The target is holo-[acyl-carrier-protein] synthase from Lactobacillaceae.

Target sequence: MIKGLGVDIAEIDRVRKIYGKHPKFVDKILNPDEIEVFDSLNTEKQKMTYLTGRFSSKESFTKAMGTGLGKIGFHDLSILNHPSGQPYIKTDIFDGNIQISISDTDELVITEVIIEEE

Starting nanobody, numbered sequentially along its chain: QVQLVESGGGMVQPGGSLRLSCAASGFNIFNHEMSWVRRAPGKGPEWVSYIIATVDITDYADSVKGRFTISRDNAKNTLYLQMNSLKPEDTALYYCARGLSLLLRGAYDIWGQGTQVTVSS

Folding the sequences together gives this model.
Amino acid sequence: MIKGLGVDIAEIDRVRKIYGKHPKFVDKILNPDEIEVFDSLNTEKQKMTYLTGRFSSKESFTKAMGTGLGKIGFHDLSILNHPSGQPYIKTDIFDGNIQISISDTDELVITEVIIEEE
Amino acid sequence: QVQLVESGGGMVQPGGSLRLSCAASGFNIFNHEMSWVRRAPGKGPEWVSYIIATVDITDYADSVKGRFTISRDNAKNTLYLQMNSLKPEDTALYYCARGLSLLLRGAYDIWGQGTQVTVSS
């Protein structure tokens, strides 16, 4: 049973500007396991797309939960990838099924999260 | 019944200071990007500053950087703009605006009515 749906779209350039002025933005958004991936990326463009996608995914999750970011913190969940490249959400705050999809262009990231009760 | 109400504008001499307030009702400003936007006579809107409270990040237009400070008081659900070292070119109607809660959308869905700031000798 679908319990919620969240969608978000974000501009990579806006995140790039924030990160350029406030490098600690990464620490505010990402958990250590996500930072490990971020640090491993080879290009600035890959890093900014990753960071934008994680911010946007966390927004989409909180929209699906119906709570907004004030109640669910950025560090309450991590968005990681299976070996296939498929994203998934690792979190202890929801026990049901969580589906996530992330698409990007050179300029934008779009994310969608669906939460389901078993 | 979402509403933004600005106050604190007035007439001031060059080099003076003003503090603008924006009282929000019907929503929690902590959960949204909040901005100040100004409109000078005969000109289009100019973005001044934003705050993203959940990550404690602020930014400013180059024309006001170092002179203006955006802040908020969550308990009062109020946004502020401290304006120092005011110049005649800062004369404008100042609006607070609520951004959509998405980084992509520098667009604003709720605006106040504005408060006038006039800087003249």

Every structure and binding outcome here comes from computation, and none has been measured.

What happens when I57L and D59A are made together in the nanobody's CDR2?

Predicted binding is weaker, and the starting design remains the template. There, Ile57 rests against the target's Ile18, His22 and Phe25, while Asp59 forms a salt bridge with target Lys21. The variant cannot be placed reliably, so its contacts are unknown. Losing the charge pair is a plausible cause, but the altered branching at position 57 could also matter.

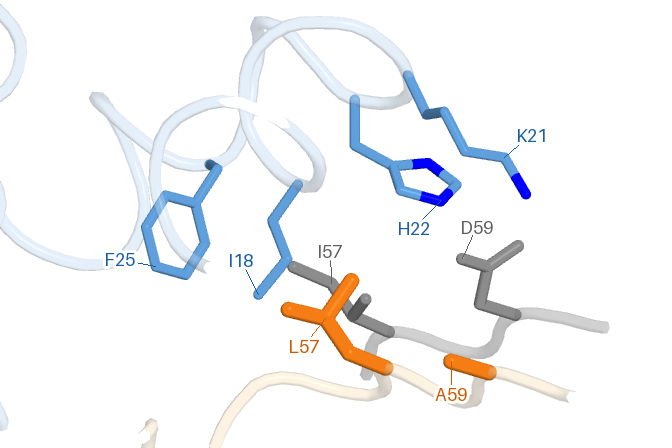
I57L and D59A are shown with old side chains in gray, new ones in orange, and target Ile18, Lys21, His22 and Phe25 in blue. Each close-up shows one of several predicted models, with close polar atoms joined by dashes; only those that persist from model to model count as bonds in the text.

How does T58F, between those two positions, affect the design?

Predicted affinity is about the same, and the substitution is not kept. The binder's Thr58 only grazes target His22, and phenylalanine finds no lasting partner, so the added ring seems to have nothing to pack against.

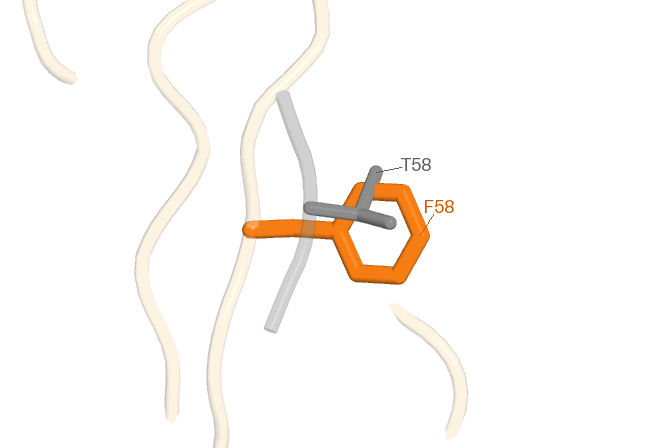
T58F is shown with no target residue near enough to draw.

What does N28D do in CDR1?

It leaves predicted binding essentially unchanged, so the template stands. Neither asparagine nor aspartate holds a contact with the target here. Elsewhere, binder Asn31 gains contacts with target Gly68 and Leu69, and binder Thr54 settles against target Phe74, while binder Leu104 leaves target Ile9. These shifts bring no net benefit.

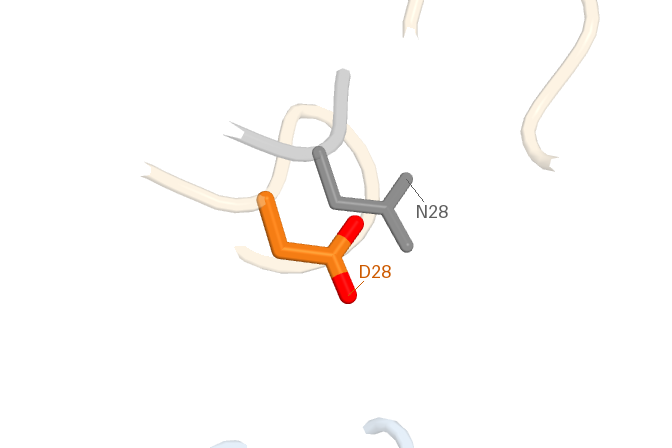
N28D appears alone, with no target residue within drawing distance.

What comes of pairing T54I with D56L in CDR2?

The variant is predicted to bind about as tightly as the template and is not carried forward. Thr54 only brushes the target's Leu69 and Phe74, whereas isoleucine packs against Phe74. Position 56 stays at the edge of target Lys28 with either side chain. Binder Asn31 gains a hydrogen bond to the backbone of target Leu69, but binder Phe30 loses its packing on target Gly70, so gains and losses may cancel.

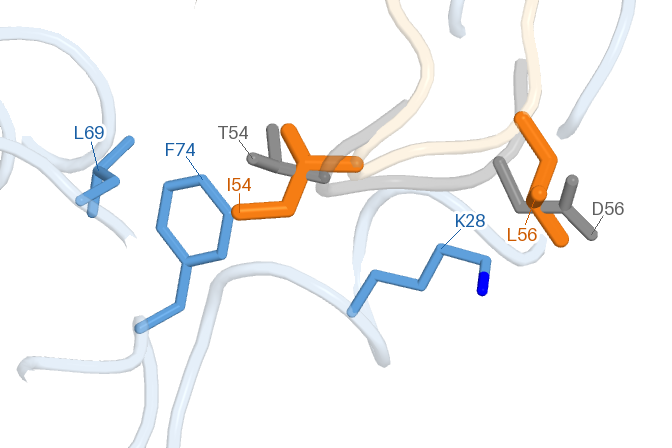
T54I and D56L are shown beside target Lys28, Leu69 and Phe74.

How does the design fare with D59W in CDR2 and L104N in CDR3?

It is expected to be a weaker binder, and both substitutions are dropped. Tryptophan cannot replace the salt bridge from Asp59 to target Lys21, and polar asparagine is an unlikely stand-in for Leu104, which lies against target Ile9 and Glu11. No dependable bound structure emerges, and either change could be responsible.

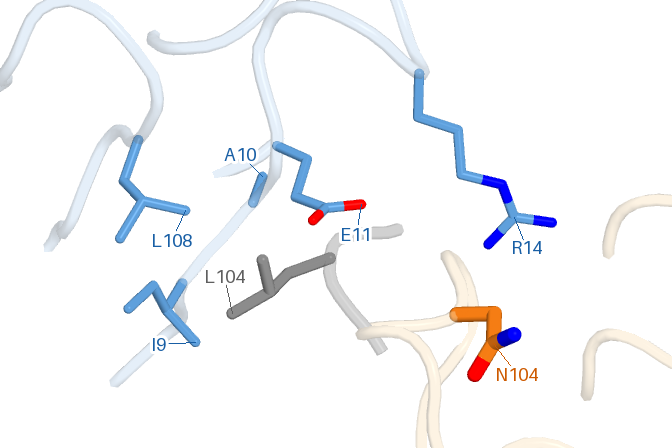
L104N, laid onto the template's pose, is shown with target Ile9, Ala10, Glu11, Arg14 and Leu108.

What is the effect of L102M in CDR3?

Predicted affinity is higher, and this variant becomes the template. Leu102 only skims the target's Arg14 and Glu59, but methionine packs against target Phe55, Glu59 and Leu69. Its longer, flexible, unbranched side chain probably reaches this surface more easily. The neighboring binder residue Leu103 also gains packing on target Arg14, although binder Ile57 loses contact with target Phe25.

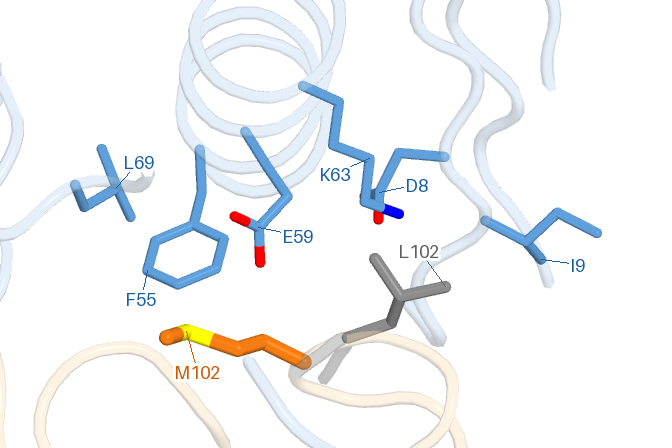
L102M is shown among target residues including Phe55, Glu59, Lys63 and Leu69.

What if the residues on either side of that methionine change, with S101H and L103Y?

Predicted binding is far weaker, so the template keeps its serine and leucine. Ser101 hydrogen-bonds to the target's Asp8 and to the backbone of its Ile9. Leu103 makes a backbone-to-backbone hydrogen bond with target Glu11 and packs against target Arg14 and Phe55. The variant has no trustworthy placement on the target. Rings at both positions may crowd this closely fitted loop, though the round cannot separate their effects.

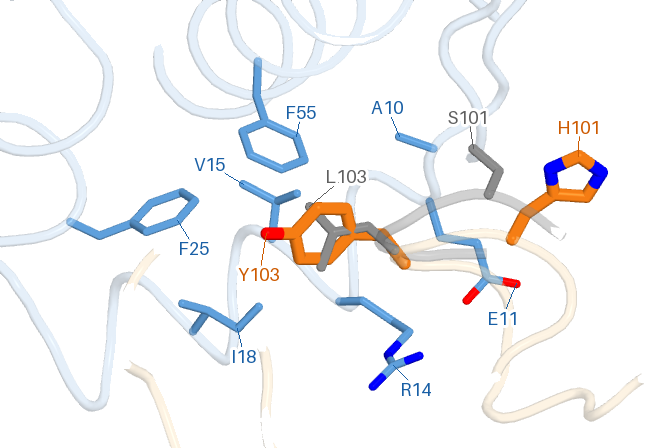
S101H and L103Y are shown with target residues including Ala10, Glu11, Arg14 and Phe55.

And how does L103Y do alongside L104K?

This variant is predicted to bind more weakly and is set aside. Tyr103 gives up the leucine's backbone hydrogen bond and packing, making only glancing contact with target Ile9, Ala10, Glu11 and Arg14. Lys104 likewise loses the packing against target Ile9 and Glu11. Binder Ile57 regains target Phe25, but polar links vanish from binder Tyr50, Asp59 and Ser101 to target Arg14, Lys17 and Asp8, respectively. Together the leucines appear to help seat the wider interface.

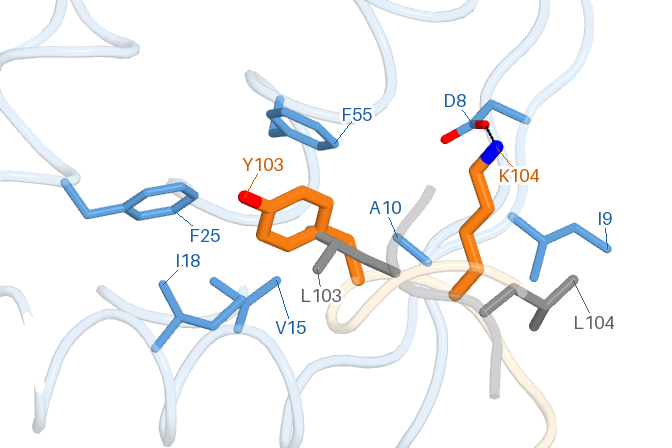
L103Y and L104K are shown near target residues including Asp8, Ile9, Ala10 and Phe55.

Back in CDR1, what does N31S bring?

The design is predicted to bind more tightly, and Ser31 joins Met102 in the template. Asn31 hydrogen-bonds to the backbone of target Gly70, while serine bonds to the backbone of target Leu69. The shorter polar side chain may fit more comfortably against this glycine-rich loop, where the main chain offers the partners. Binder Met102 also gains a hydrogen bond from its backbone to target Glu59.

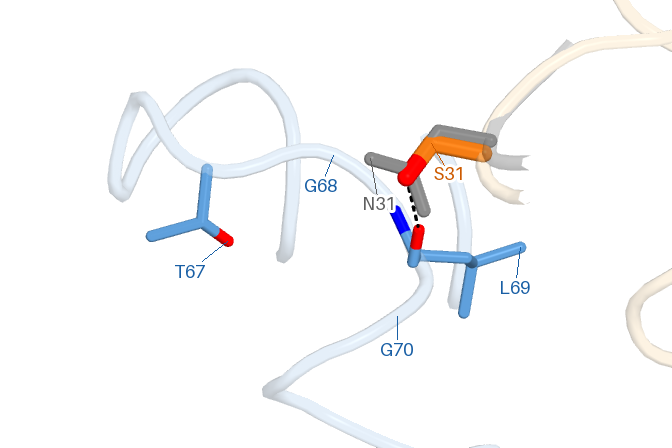
N31S is shown beside the target loop of Thr67, Gly68, Leu69 and Gly70.

What follows from combining M102L with L103G?

Predicted affinity is lower, and the template is unchanged. Leu102 still packs against target Phe55 and Glu59 but misses Leu69, and its backbone hydrogen bond goes to target Arg14 instead of Glu59. Gly103 keeps the backbone bond to target Glu11, yet has no side chain to lay against Arg14 and Phe55. Binder Tyr50 also loses target Arg14, and binder Asp59 loses its salt bridge to target Lys17. The result suggests that backbone bonding cannot make up for missing side-chain packing.

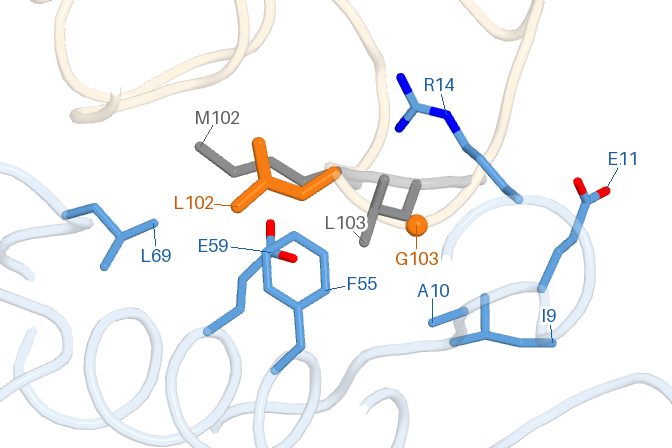
M102L and L103G are shown with target residues including Glu11, Arg14, Phe55, Glu59 and Leu69.

How does the design respond to D56F?

It is expected to be a weaker binder, so Asp56 stays. Both side chains make only marginal contact with target Lys28, and the contacts do not explain the decline. Lost charge alone is a doubtful explanation, since leucine here, paired with T54I, carries no evident cost.

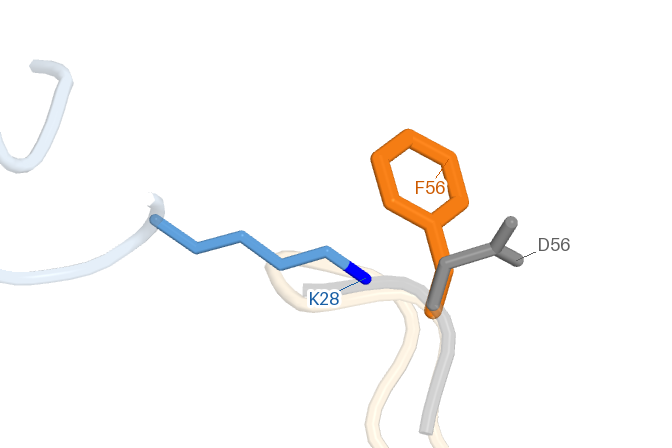
D56F is shown next to target Lys28.

What do F30L in CDR1 and T54V in CDR2 do together?

Predicted binding is stronger, and both enter the template. Thr54 packs against target Leu69, and valine adds target Phe74. Valine has nearly the shape of threonine with a methyl in place of the hydroxyl, which should suit this nonpolar patch. Meanwhile, Leu30 only brushes target Leu69 and Gly70, where Phe30 packs against Gly70. Neither substitution can take the credit alone, especially as isoleucine at 54 also reaches Phe74 in an earlier round without an overall gain.

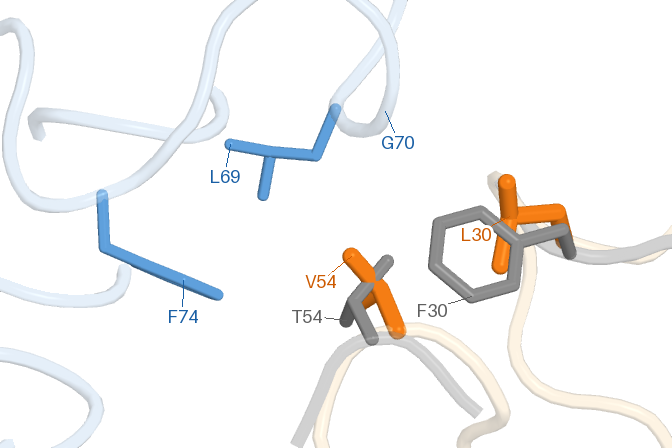
F30L and T54V are shown with target Leu69, Gly70 and Phe74.

Where do I57W and R105K leave the design?

Predicted affinity holds roughly level, and neither is adopted. Trp57 keeps the isoleucine's contacts with target Ile18 and His22 and spreads onto Lys17 and Lys21, but binder Asp59 loses its salt bridge to Lys21. Lys105 retains the backbone hydrogen bond to target Glu11, while shedding both the arginine's salt bridge to that residue and its like-charge approach to target Arg14. Among other shifts, binder Asp56 pairs with target Lys28. The trades seem to balance.

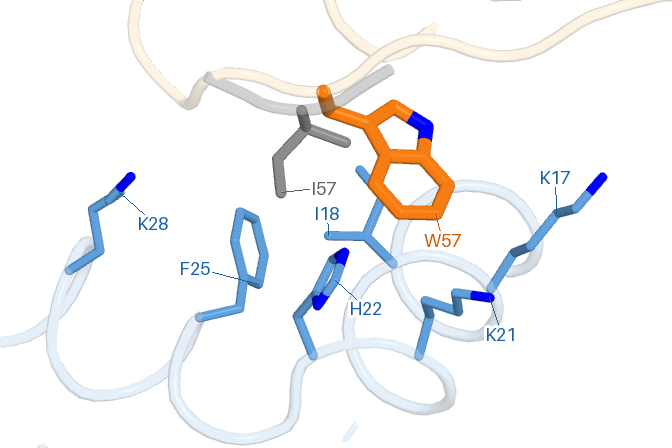
I57W is shown among target residues including Lys17, Ile18, Lys21 and His22.

What about V54S together with L103V?

The variant is predicted to bind far more weakly and is discarded. No reliable complex is found, so only the old contacts offer clues. Serine removes the nonpolar bulk that Val54 sets against target Leu69 and Phe74. Valine, shorter and branched nearer the backbone, may not reach target Arg14 and Phe55 as Leu103 does. Disturbing both patches at once could explain the size of the drop.

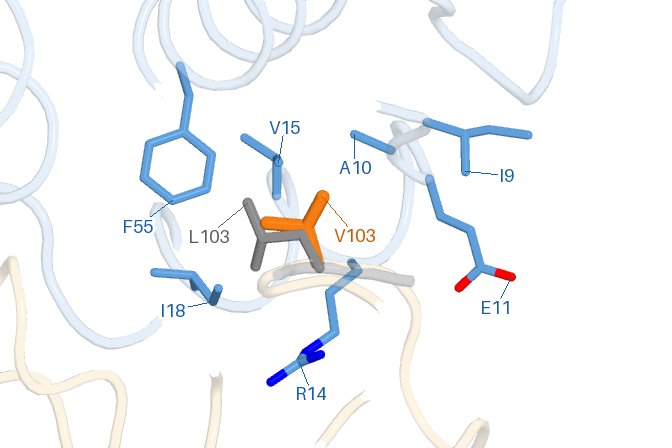
L103V is shown with target residues including Glu11, Arg14, Val15 and Phe55.

How does M102W compare with the template?

Predicted affinity is much lower, and Met102 is retained. Methionine packs against target Phe55 and Glu59 and bonds to Glu59 through its backbone. Tryptophan also packs against both, adds target Leu69, and hydrogen-bonds to Glu59 through its side chain, while binder Ser101 loses its hydrogen bond to target Lys63. These contacts hardly account for so large a fall, though the rigid, bulky ring may strain the loop's fit.

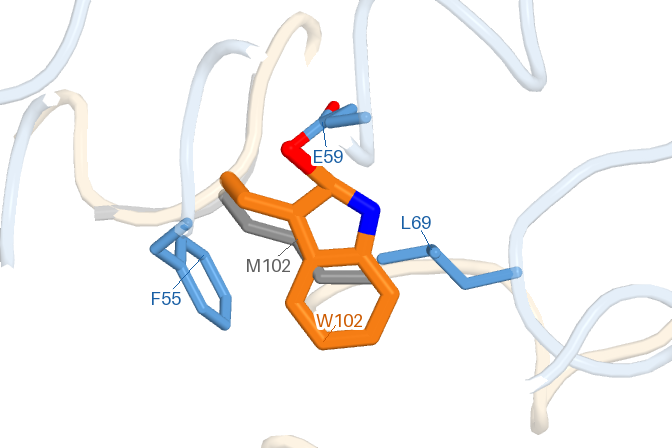
M102W is shown against target Phe55, Glu59 and Leu69.

What does E33A change in CDR1?

It makes predicted binding weaker, so the template keeps Glu33. The glutamate forms a salt bridge with target Arg14, whereas alanine has no stable contact with the target. Binder Leu103 also shifts from target Arg14 to Val15, and binder Ser101 trades target Lys63 for the backbone of Ile9. The acid probably both attracts the arginine and helps position it for packing.

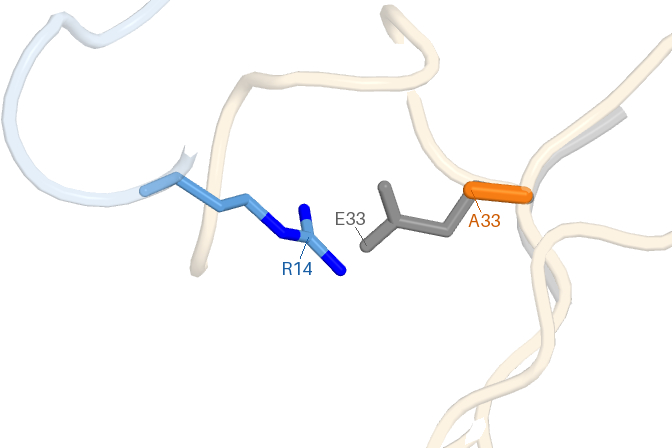
E33A is shown beside target Arg14.

What is the result of D59L on its own?

This design is expected to be a much weaker binder and is not kept. Asp59 forms salt bridges with the target's Lys17 and Lys21, while leucine merely rests against Lys17. Farther away, binder Ser101 and Leu103 again lose target Lys63 and Arg14, respectively. Negative charge appears to matter at position 59, which agrees with the paired rounds that put alanine or tryptophan there.

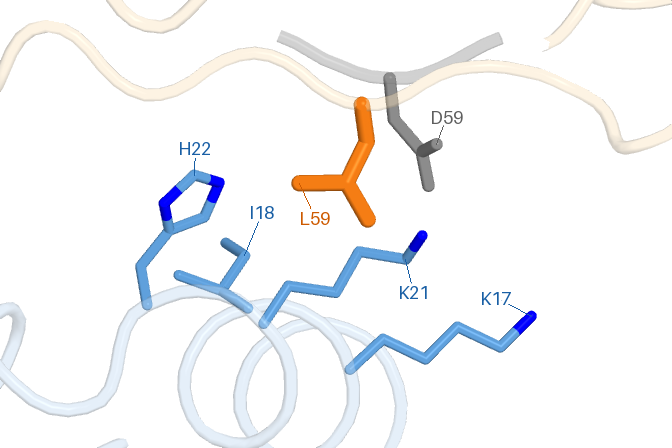
D59L is shown with target Lys17, Ile18, Lys21 and His22.

Which design comes out best overall?

It is the template carrying F30L, N31S, T54V and L102M. It is predicted to bind far more tightly than the starting nanobody, and its interface is modelled with confidence.

Final sequence: QVQLVESGGGMVQPGGSLRLSCAASGFNILSHEMSWVRRAPGKGPEWVSYIIAVVDITDYADSVKGRFTISRDNAKNTLYLQMNSLKPEDTALYYCARGLSMLLRGAYDIWGQGTQVTVSS

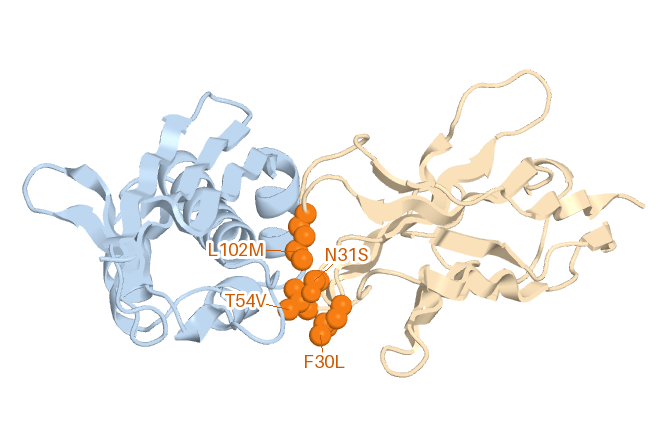
The whole final complex is shown with the target in pale blue, the binder in pale orange, and side chains that differ from the start as orange spheres.

What does this target want from a binder?

The predictions favor a closely fitted CDR3 with medium-sized nonpolar side chains. Flexible Met102 lies against target Phe55 and Glu59, Leu103 against target Arg14 and Phe55, and Leu104 against target Ile9 and Glu11. Flanking them, small polar Ser101 bonds to target Asp8 and Lys63, and Arg105 pairs with target Glu11.

They also favor acids opposite the target's basic helix: binder Glu33 for Arg14, which binder Tyr50 also engages, and binder Asp59 for Lys17 and Lys21. Short, polar Ser31 suits the target's glycine-rich loop, while nonpolar Val54, Val55 and Ile57 in CDR2 cover target Leu69, Phe74, Phe25, Ile18 and His22.

The predictions argue against removing the acid at binder position 33 or 59, and against tryptophan at 102 or phenylalanine at 56. Every variant that replaces Leu103 or Leu104 has lower predicted affinity, though always with a second substitution present. The changes tried at binder positions 28 and 58, which scarcely meet the target, offer no predicted gain.